# Mutating a minibinder against a Bacillus CdiI immunity protein

The surface this binder covers is largely helical, with acidic side chains around a patch of cysteine and tyrosine. It belongs to a CdiI immunity protein domain-containing protein from Bacillus, which the 81-residue minibinder meets mainly through its first and fourth helices.

Target sequence: MEKVKNESLEEVSNFLSCYFHQDYDSMESAYEELLNEESRQYLISLVPLLRNFINNDWTIEEKNTLIDECADGVYFPYYEISPLEWLKQVTKKIELYVNR

Starting binder: SKRLRRLIYGLKGVLLIKARKYGVKNAEELVEALVKSEEFEKLAREVVESQLRRNPDYTSVELFKFILEEAEKIIKEKASQ

Folding the sequences together gives this model.
């Protein structure tokens, strides 16, 4: 009954809350801000943190709850995907950006 | 300005998680009141301006972490009474 230490979870939560809260106008706007404001080094380090969270031993429900509470500006029914599936897509988009 | 307001409202999700962890009753009301507080906005502005004088290149996530630290102190004080 051991869970992964919370330091990486805090970084994931901070990222989601900072860029995907209710005050942003659109997903495209949030992405542009993220990619323009944060260093390439930060984005490179962020990808494995997000992948570790996606693949950790939490239940899907626990993951969905955390994503939904932090990224509270995102209306997941509009995208017709779960919060976890949404985060997988976000992670892939960041990874493709930092790899060219 | 608008960047500061964005950072402050961005705190709600993480603060809610932390307030519940500390056992705060009515965590949603406490966090909502805090992020709307003129007193906290003034504190956050002072923190952000001070940090930007030290390093003008701080990013939004870095500034977010600085104001989150201050907000967490306030929530911890409320949790202990």
């Amino acid at each position: 009954m051991e869970k992964v230490k919370n330091e990486s979870l805090e970084e994931v939560s901070n990222f989601l809350s900072c860029y995907f809260h209710q005050d942003y106008d659109s997903m495209e706007s949030a992405y542009e801000e993220l990619l323009n404001e944060e260093s390439r080094q930060y984005l490179i380090s962020l990808v494995p943190l997000l992948r570790n969270f996606i693949n950790n031993d939490w239940t899907i429900e626990e993951k969905n709850t955390l994503i939904d509470e932090c990224a509270d500006g995102v209306y997941f029914p509009y995208y017709e995907i779960s919060p976890l599936e949404w985060l997988k897509q976000v992670t892939k988009k960041i990874e493709l950006y930092v790899n060219r | 300005s608008k960047r500061l307001r964005r950072l402050i409202y961005g705190l709600k999700g993480v603060l809610l998680i932390k307030a519940r962890k500390y056992g705060v009753k009515n965590a949603e009301e406490l966090v909502e009141a805090l992020v709307k507080s003129e007193e906290f906005e003034k504190l956050a502005r002072e923190v952000v301006e001070s940090q930007l004088r030290r390093n003008p290149d701080y990013t939004s996530v870095e500034l977010f972490k600085f104001i989150l630290e201050e907000a967490e102190k306030i929530i911890k004080e409320k949790a202990s009474q």

All structures and outcomes here are computed predictions, untested by experiment. Each step mutates the best design so far and is compared with it. Mutated residues are the binder's, and the residues they contact are the target's.

## Step 1: R6I and I17N

R6 contacts target H21 and forms a salt bridge with E33, while I17 grazes E69 and C70. These helix 1 mutations would impair recognition: true?

Prediction: True, severely. No reliable bound arrangement emerges, so the starting design stays. Losing the salt bridge may contribute, but neither mutation is isolated.

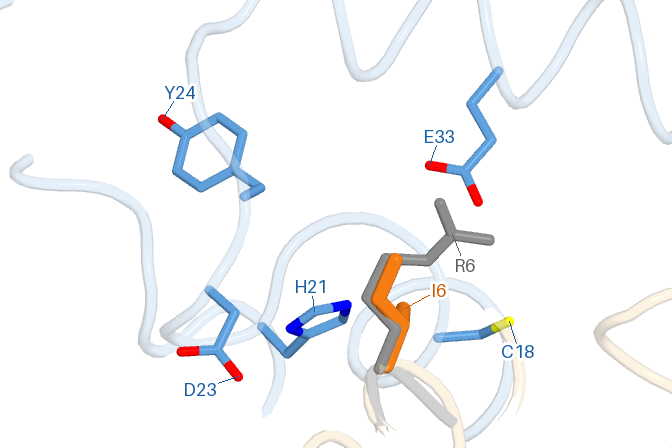
R6I near target H21 and E33, with the old side chain gray, the new one orange and target residues blue. Here and below, any dashes link polar atoms that lie close in one sampled model; some don't hold up in repeat predictions, and the text doesn't count them.

## Step 2: V61I

V61, in helix 4, rests against target C18, Y19, E38 and Y42. What is the effect of V61I on binding?

Prediction: Positive. The gain is large, and V61I is kept. I61 trades the Y19 contact for N14, and its extra carbon probably fills this partly hydrophobic site better.

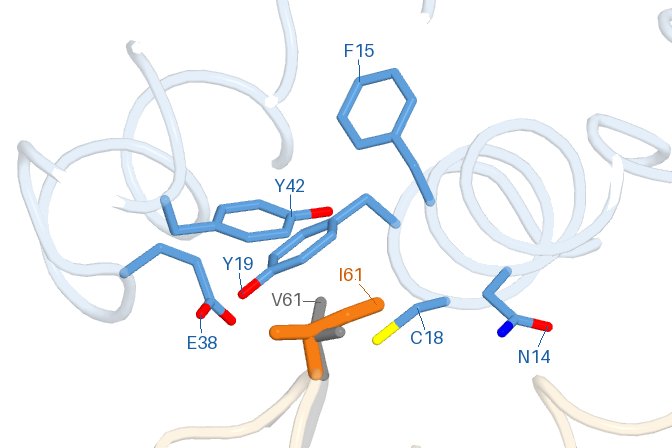
V61I among target N14, C18, Y19, E38 and Y42.

## Step 3: Y9P, V35I, S60N and I67L

Y9 lies against target D23 and S60 hydrogen-bonds to E37, while V35 and I67 make no lasting contact. Could you check whether these mutations give the target a stronger partner?

Prediction: Yes, a stronger partner, and all four carry forward. P9 still meets D23, while N60 hydrogen-bonds to Y19, E33 and, through a backbone contact, E38. The amide's richer bonding may help, though credit belongs to the set.

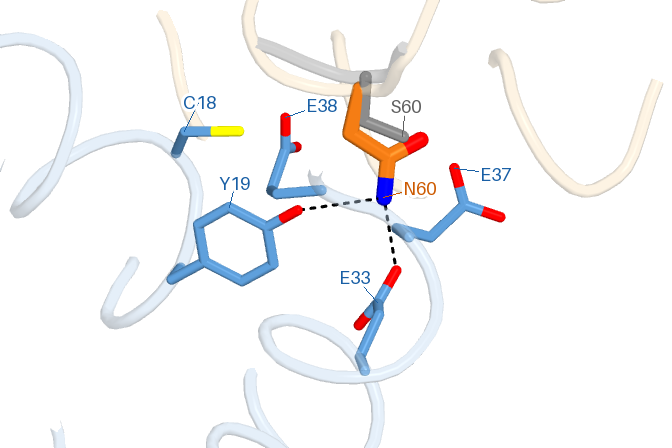
S60N beside target Y19, E33, E37 and E38.

## Step 4: G13A and E46K

G13, in helix 1, skims target S17, E69 and C70; E46, in helix 3, has no steady partner. Would these mutations tighten or loosen the grip?

Prediction: Tighten it, so both are kept. A13 settles against C70, although binder R20 loses its salt bridge to target E69. The added methyl plausibly fills a small gap, but E46K could also suit this acidic target.

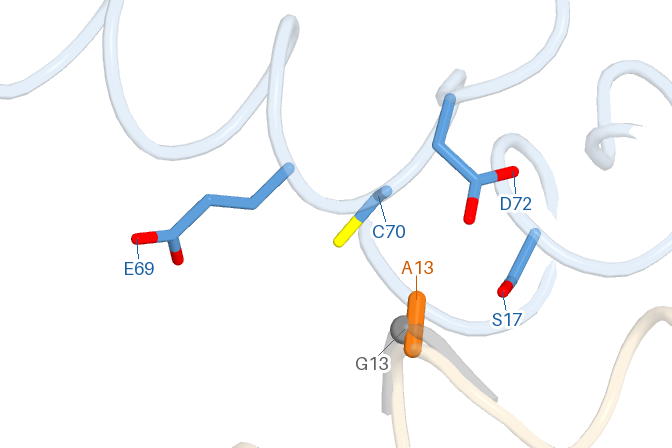
G13A near target S17, E69 and C70.

## Step 5: P9Y, A13R, L68K and K76E

P9 meets target H21 and D23, A13 meets C70, L68 brushes N14, and K76 lacks a regular contact. Does this variant bind less well?

Prediction: Yes, less well, and it is dropped. R13 gains a salt bridge to D72 and K68 one to E10, so the new contacts do not readily explain the decline.

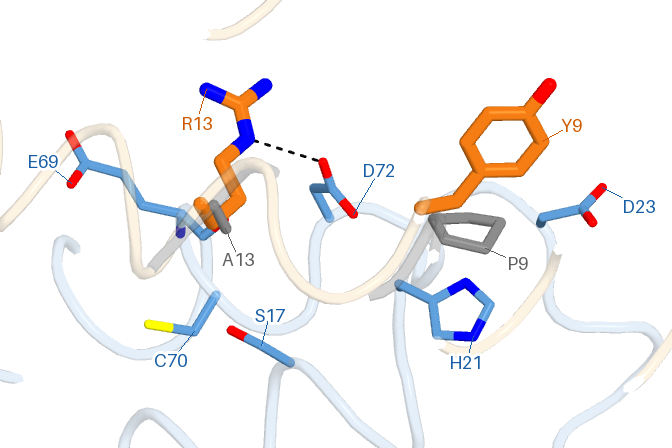
A13R and P9Y near target H21, D23, C70 and D72.

## Step 6: L7W

L7, in helix 1, only grazes target C18. L7W would impair recognition: true?

Prediction: True, so leucine stays. W7 makes just glancing contact with C18 and H21, and binder P9 loses its packing against target H21. The bulky ring may disturb the neighboring fit.

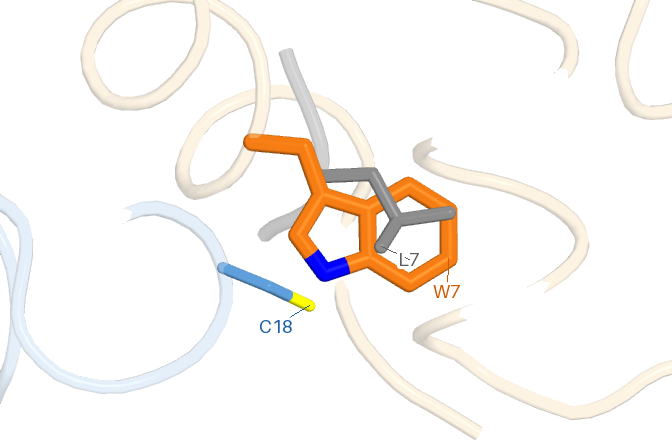
L7W beside target C18.

## Step 7: R3G, R6L, L7Y and N60S

R3 and R6 form salt bridges with target E37 and E33, L7 brushes C18, and N60 bonds to Y19 and E33. What is the effect on binding?

Prediction: Negative, strongly so, and the set is discarded. Both salt bridges vanish, and S60 bonds to E37 in place of Y19 and E33. Poorer pairing with this acidic patch is a likely cause.

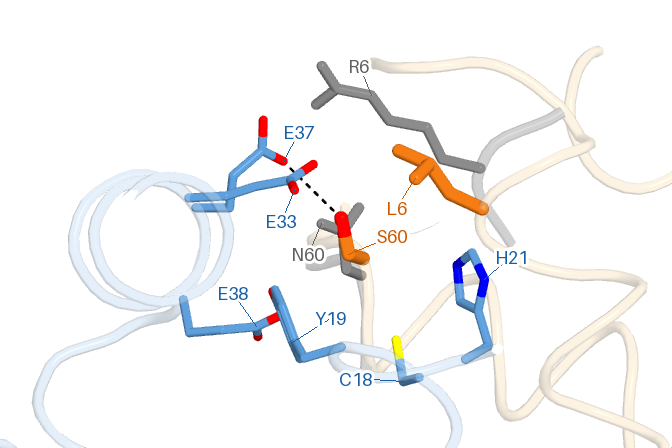
N60S and R6L near target Y19, H21, E33 and E37.

## Step 8: K18H

K18, in helix 1, forms a salt bridge with target E10. Could you check whether K18H makes a stronger partner?

Prediction: No, an equivalent one, and lysine remains. H18 lies against E10 and hydrogen-bonds to it, apparently compensating for the lost bridge.

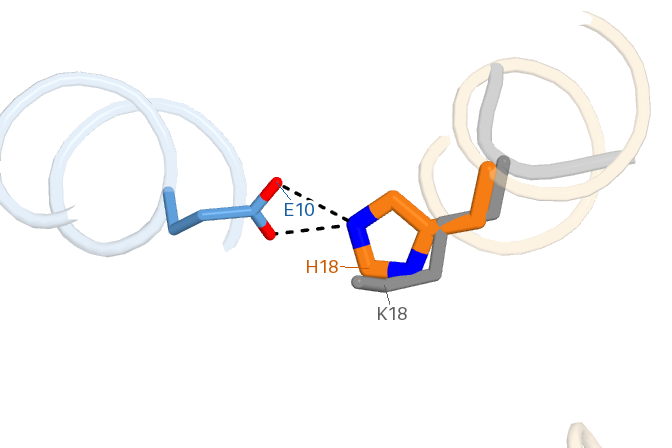
K18H beside target E10.

## Step 9: K12R

K12, in helix 1, scarcely reaches target Q22. Would K12R tighten or loosen the grip?

Prediction: Neither, likely, so it is not adopted. R12 hydrogen-bonds to Q22, but a bond at the rim may be worth little more than one to water.

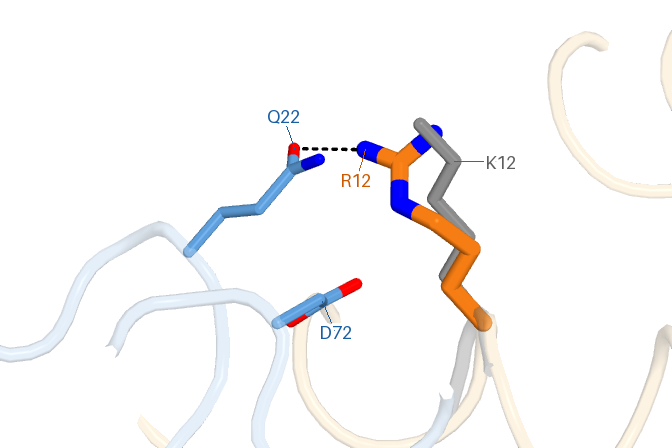
K12R near target Q22 and D72.

## Step 10: I61V

I61 nestles among target N14, C18, E38 and Y42. Does the I61V variant bind less well than the best design so far?

Prediction: Yes, less well, so isoleucine stays. V61 keeps E38 and Y42 but loses N14 and C18, supporting the idea that the extra carbon improves the fit.

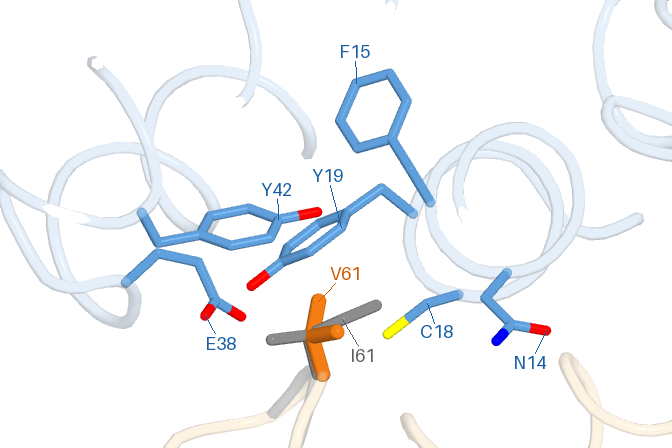
I61V among target N14, C18, E38 and Y42.

## Step 11: P9H, G10R, V14Y and T59Y

P9 meets target H21 and D23, G10 skims S17 and H21, V14 rests on S13, and the loop residue T59 contacts E37 and E38. These mutations would impair recognition: true?

Prediction: True, greatly, and none is kept. The modelled complex is too uncertain to assign contacts. Larger side chains at binder positions 10 and 14 may crowd the interface.

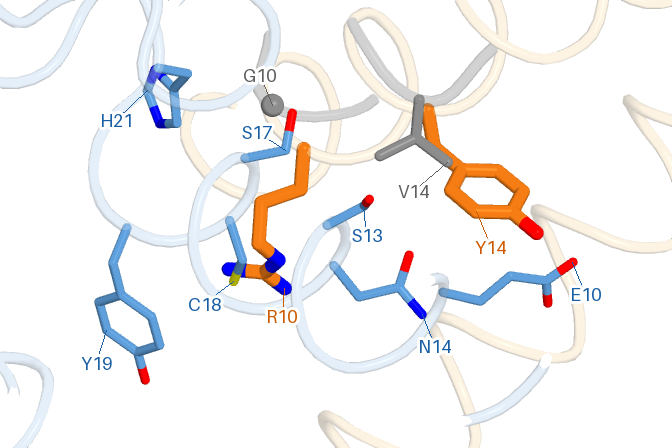
G10R and V14Y laid onto the earlier design's pose, near target S13, S17 and H21.

## Step 12: K12H

K12 has only a faint contact with target Q22. How does K12H affect binding?

Prediction: Neutral. H12 merely brushes Q22 and D72, again suggesting a peripheral position. Lysine is retained.

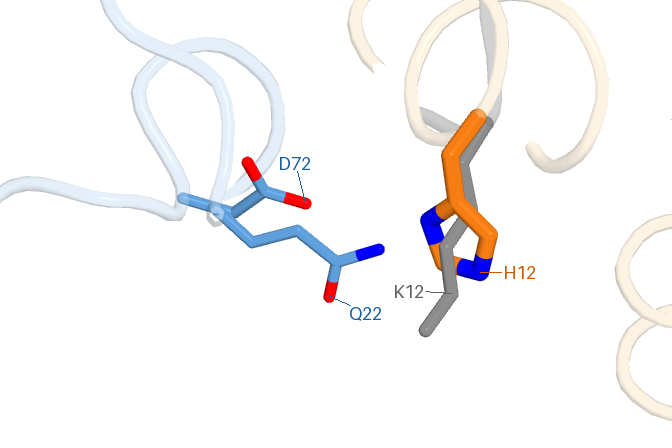
K12H near target Q22 and D72.

## Step 13: N60H and K65N

In helix 4, N60 bonds to target Y19 and E33, and K65 forms a salt bridge with E11. Could you check whether this pair of mutations makes a stronger partner?

Prediction: No, an equivalent one, and neither is adopted. H60 keeps the E33 bond and lies against Y19 and E37, while N65 bonds to N14. The new contacts may offset those lost.

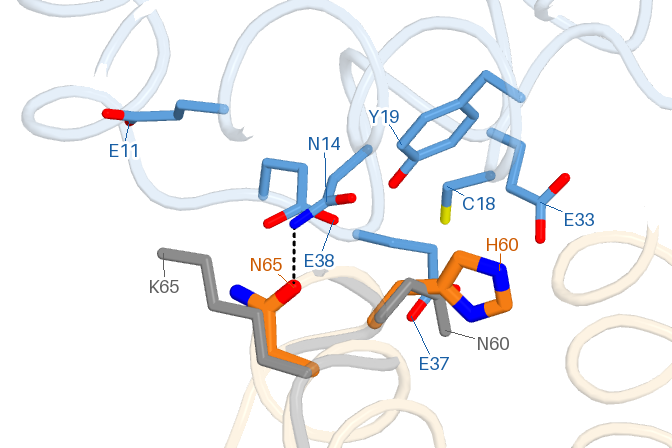
N60H and K65N near target E11, N14, Y19 and E33.

## Step 14: K12E and I17Y

K12 grazes target Q22, and I17 lightly touches L66, E69 and C70. Would these mutations tighten or loosen the grip?

Prediction: Loosen it considerably, so both are dropped. E12 has no stable partner, Y17 only skims target L9, W58 and L66, and binder P9 and A13 lose their respective contacts with H21 and C70. Charge repulsion or tyrosine's bulk might displace helix 1.

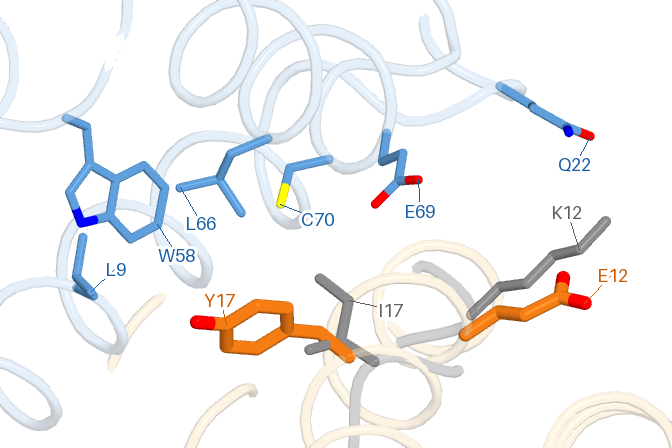
I17Y and K12E near target L9, Q22, W58 and L66.

## Step 15: G10W and N60H

G10 sits close to target S17 and H21, while N60 bonds to Y19 and E33. Does this variant bind less well?

Prediction: Yes, far less well, and it is set aside. No dependable binding geometry is found. Since H60 is tolerated in step 13, crowding by tryptophan is the likelier cause.

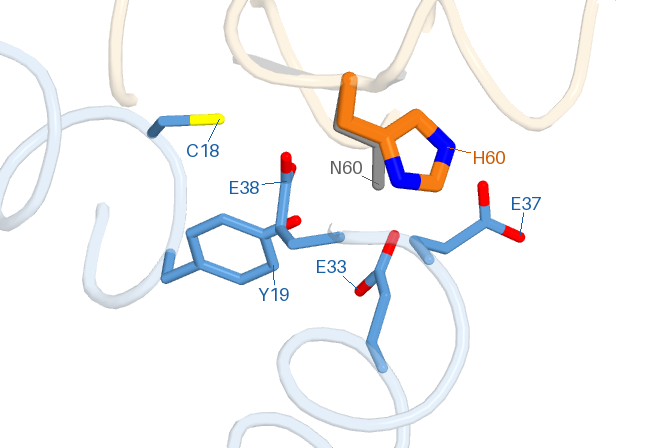
N60H laid onto the earlier design's pose, near target Y19, E33 and E37.

## Step 16: N60S and F64L

N60 bonds to target Y19 and E33, and F64, one turn along helix 4, covers N14 and C18. These mutations would impair recognition: true?

Prediction: True, by a wide margin, and neither is kept. S60 bonds only to E37, L64 hardly reaches N14 and C18, and several helix 1 contacts disappear. The smaller side chains probably seat the binder less securely.

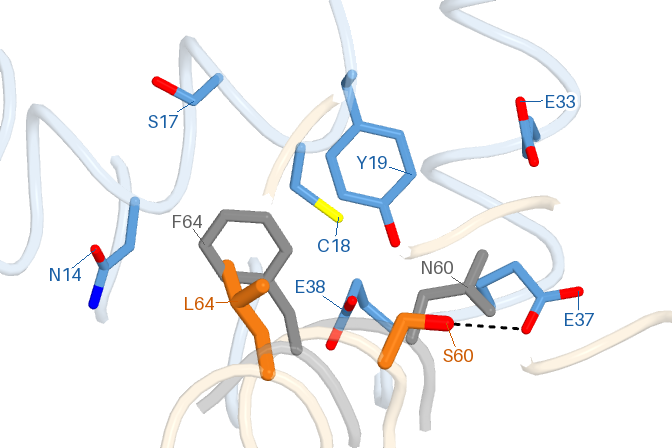
N60S and F64L near target N14, C18, Y19 and E37.

## Step 17: A13K, V14Y, K18N and N60Q

A13 rests on target C70 and V14 on S13, K18 pairs with E10, and N60 bonds to Y19 and E33. What is the effect on binding?

Prediction: Sharply negative, so the set is dropped. Q60 retains the E33 bond, but K13 and Y14 make only faint contacts and N18 no steady one. Helix 1 may be unable to accommodate the added bulk.

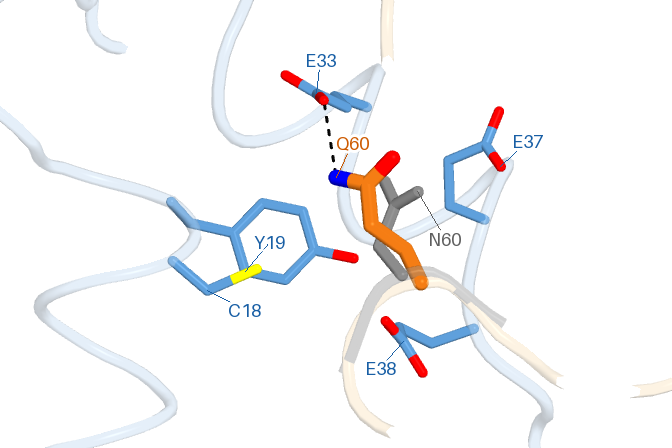
N60Q beside target Y19, E33 and E37.

## Step 18: G10A, V14L, I61Q and K65R

G10 skims target S17 and H21, V14 meets S13, I61 sits among N14, C18, E38 and Y42, and K65 pairs with E11. Could you check whether these mutations make a stronger partner?

Prediction: No, a much weaker one, and none carries forward. A10 and L14 add contacts, but Q61 no longer lies against C18, and the salt bridges to target E10 and E11 are lost. Partly burying a polar glutamine may add to the cost.

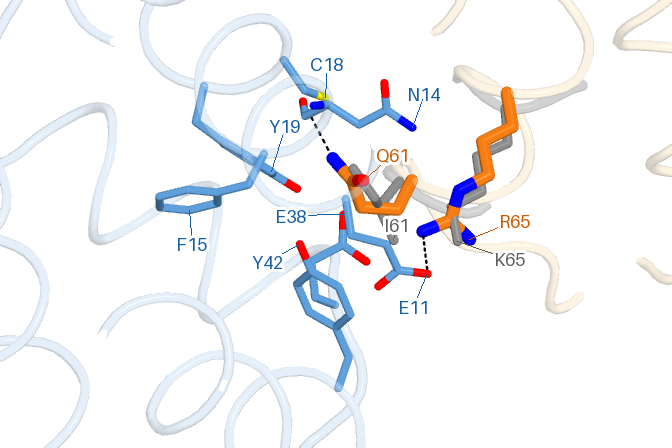
I61Q and K65R near target E11, N14, C18 and Y42.

## The resulting design

The overall best is the design from step 4, predicted to bind far better than the start. It carries Y9P, G13A, V35I, E46K, S60N, V61I and I67L.

Final binder: SKRLRRLIPGLKAVLLIKARKYGVKNAEELVEALIKSEEFEKLARKVVESQLRRNPDYTNIELFKFLLEEAEKIIKEKASQ

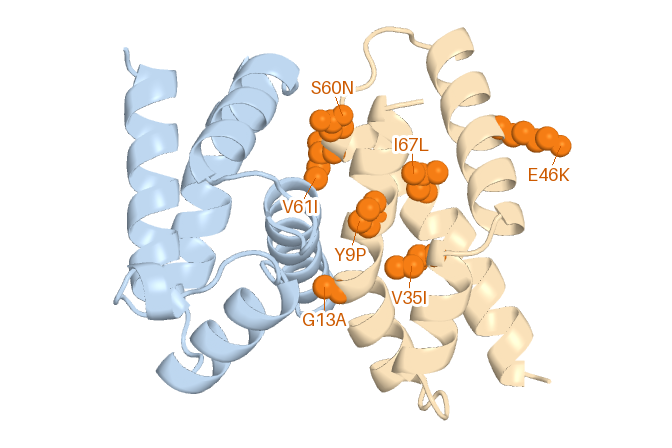
The final complex, with the target pale blue, the binder pale orange and side chains that differ from the start as orange spheres.

## What does this target want from a binder?

The predictions favor a hydrophobic anchor on helix 4, with I61 and F64 against target N14 and C18. Isoleucine over valine at 61 is the best-supported preference, having been isolated in both directions. Binder position 60 appears to suit a side chain that hydrogen-bonds to target E33, such as asparagine or histidine, while T59 bonds to target E38.

Along helix 1, the favored design keeps compact residues: P9, G10, A13 and V14. Around them, binder R3, R6, K18 and K65 pair with target E37, E33, E10 and E11, respectively. Histidine serves equally at binder position 18, as does arginine or histidine at 12.

The predictions disfavor tryptophan at binder position 7. Less certainly, because these changes come in groups, they argue against bulk at 10, 13, 14 and 17, removing R6, shrinking F64 and making 61 polar.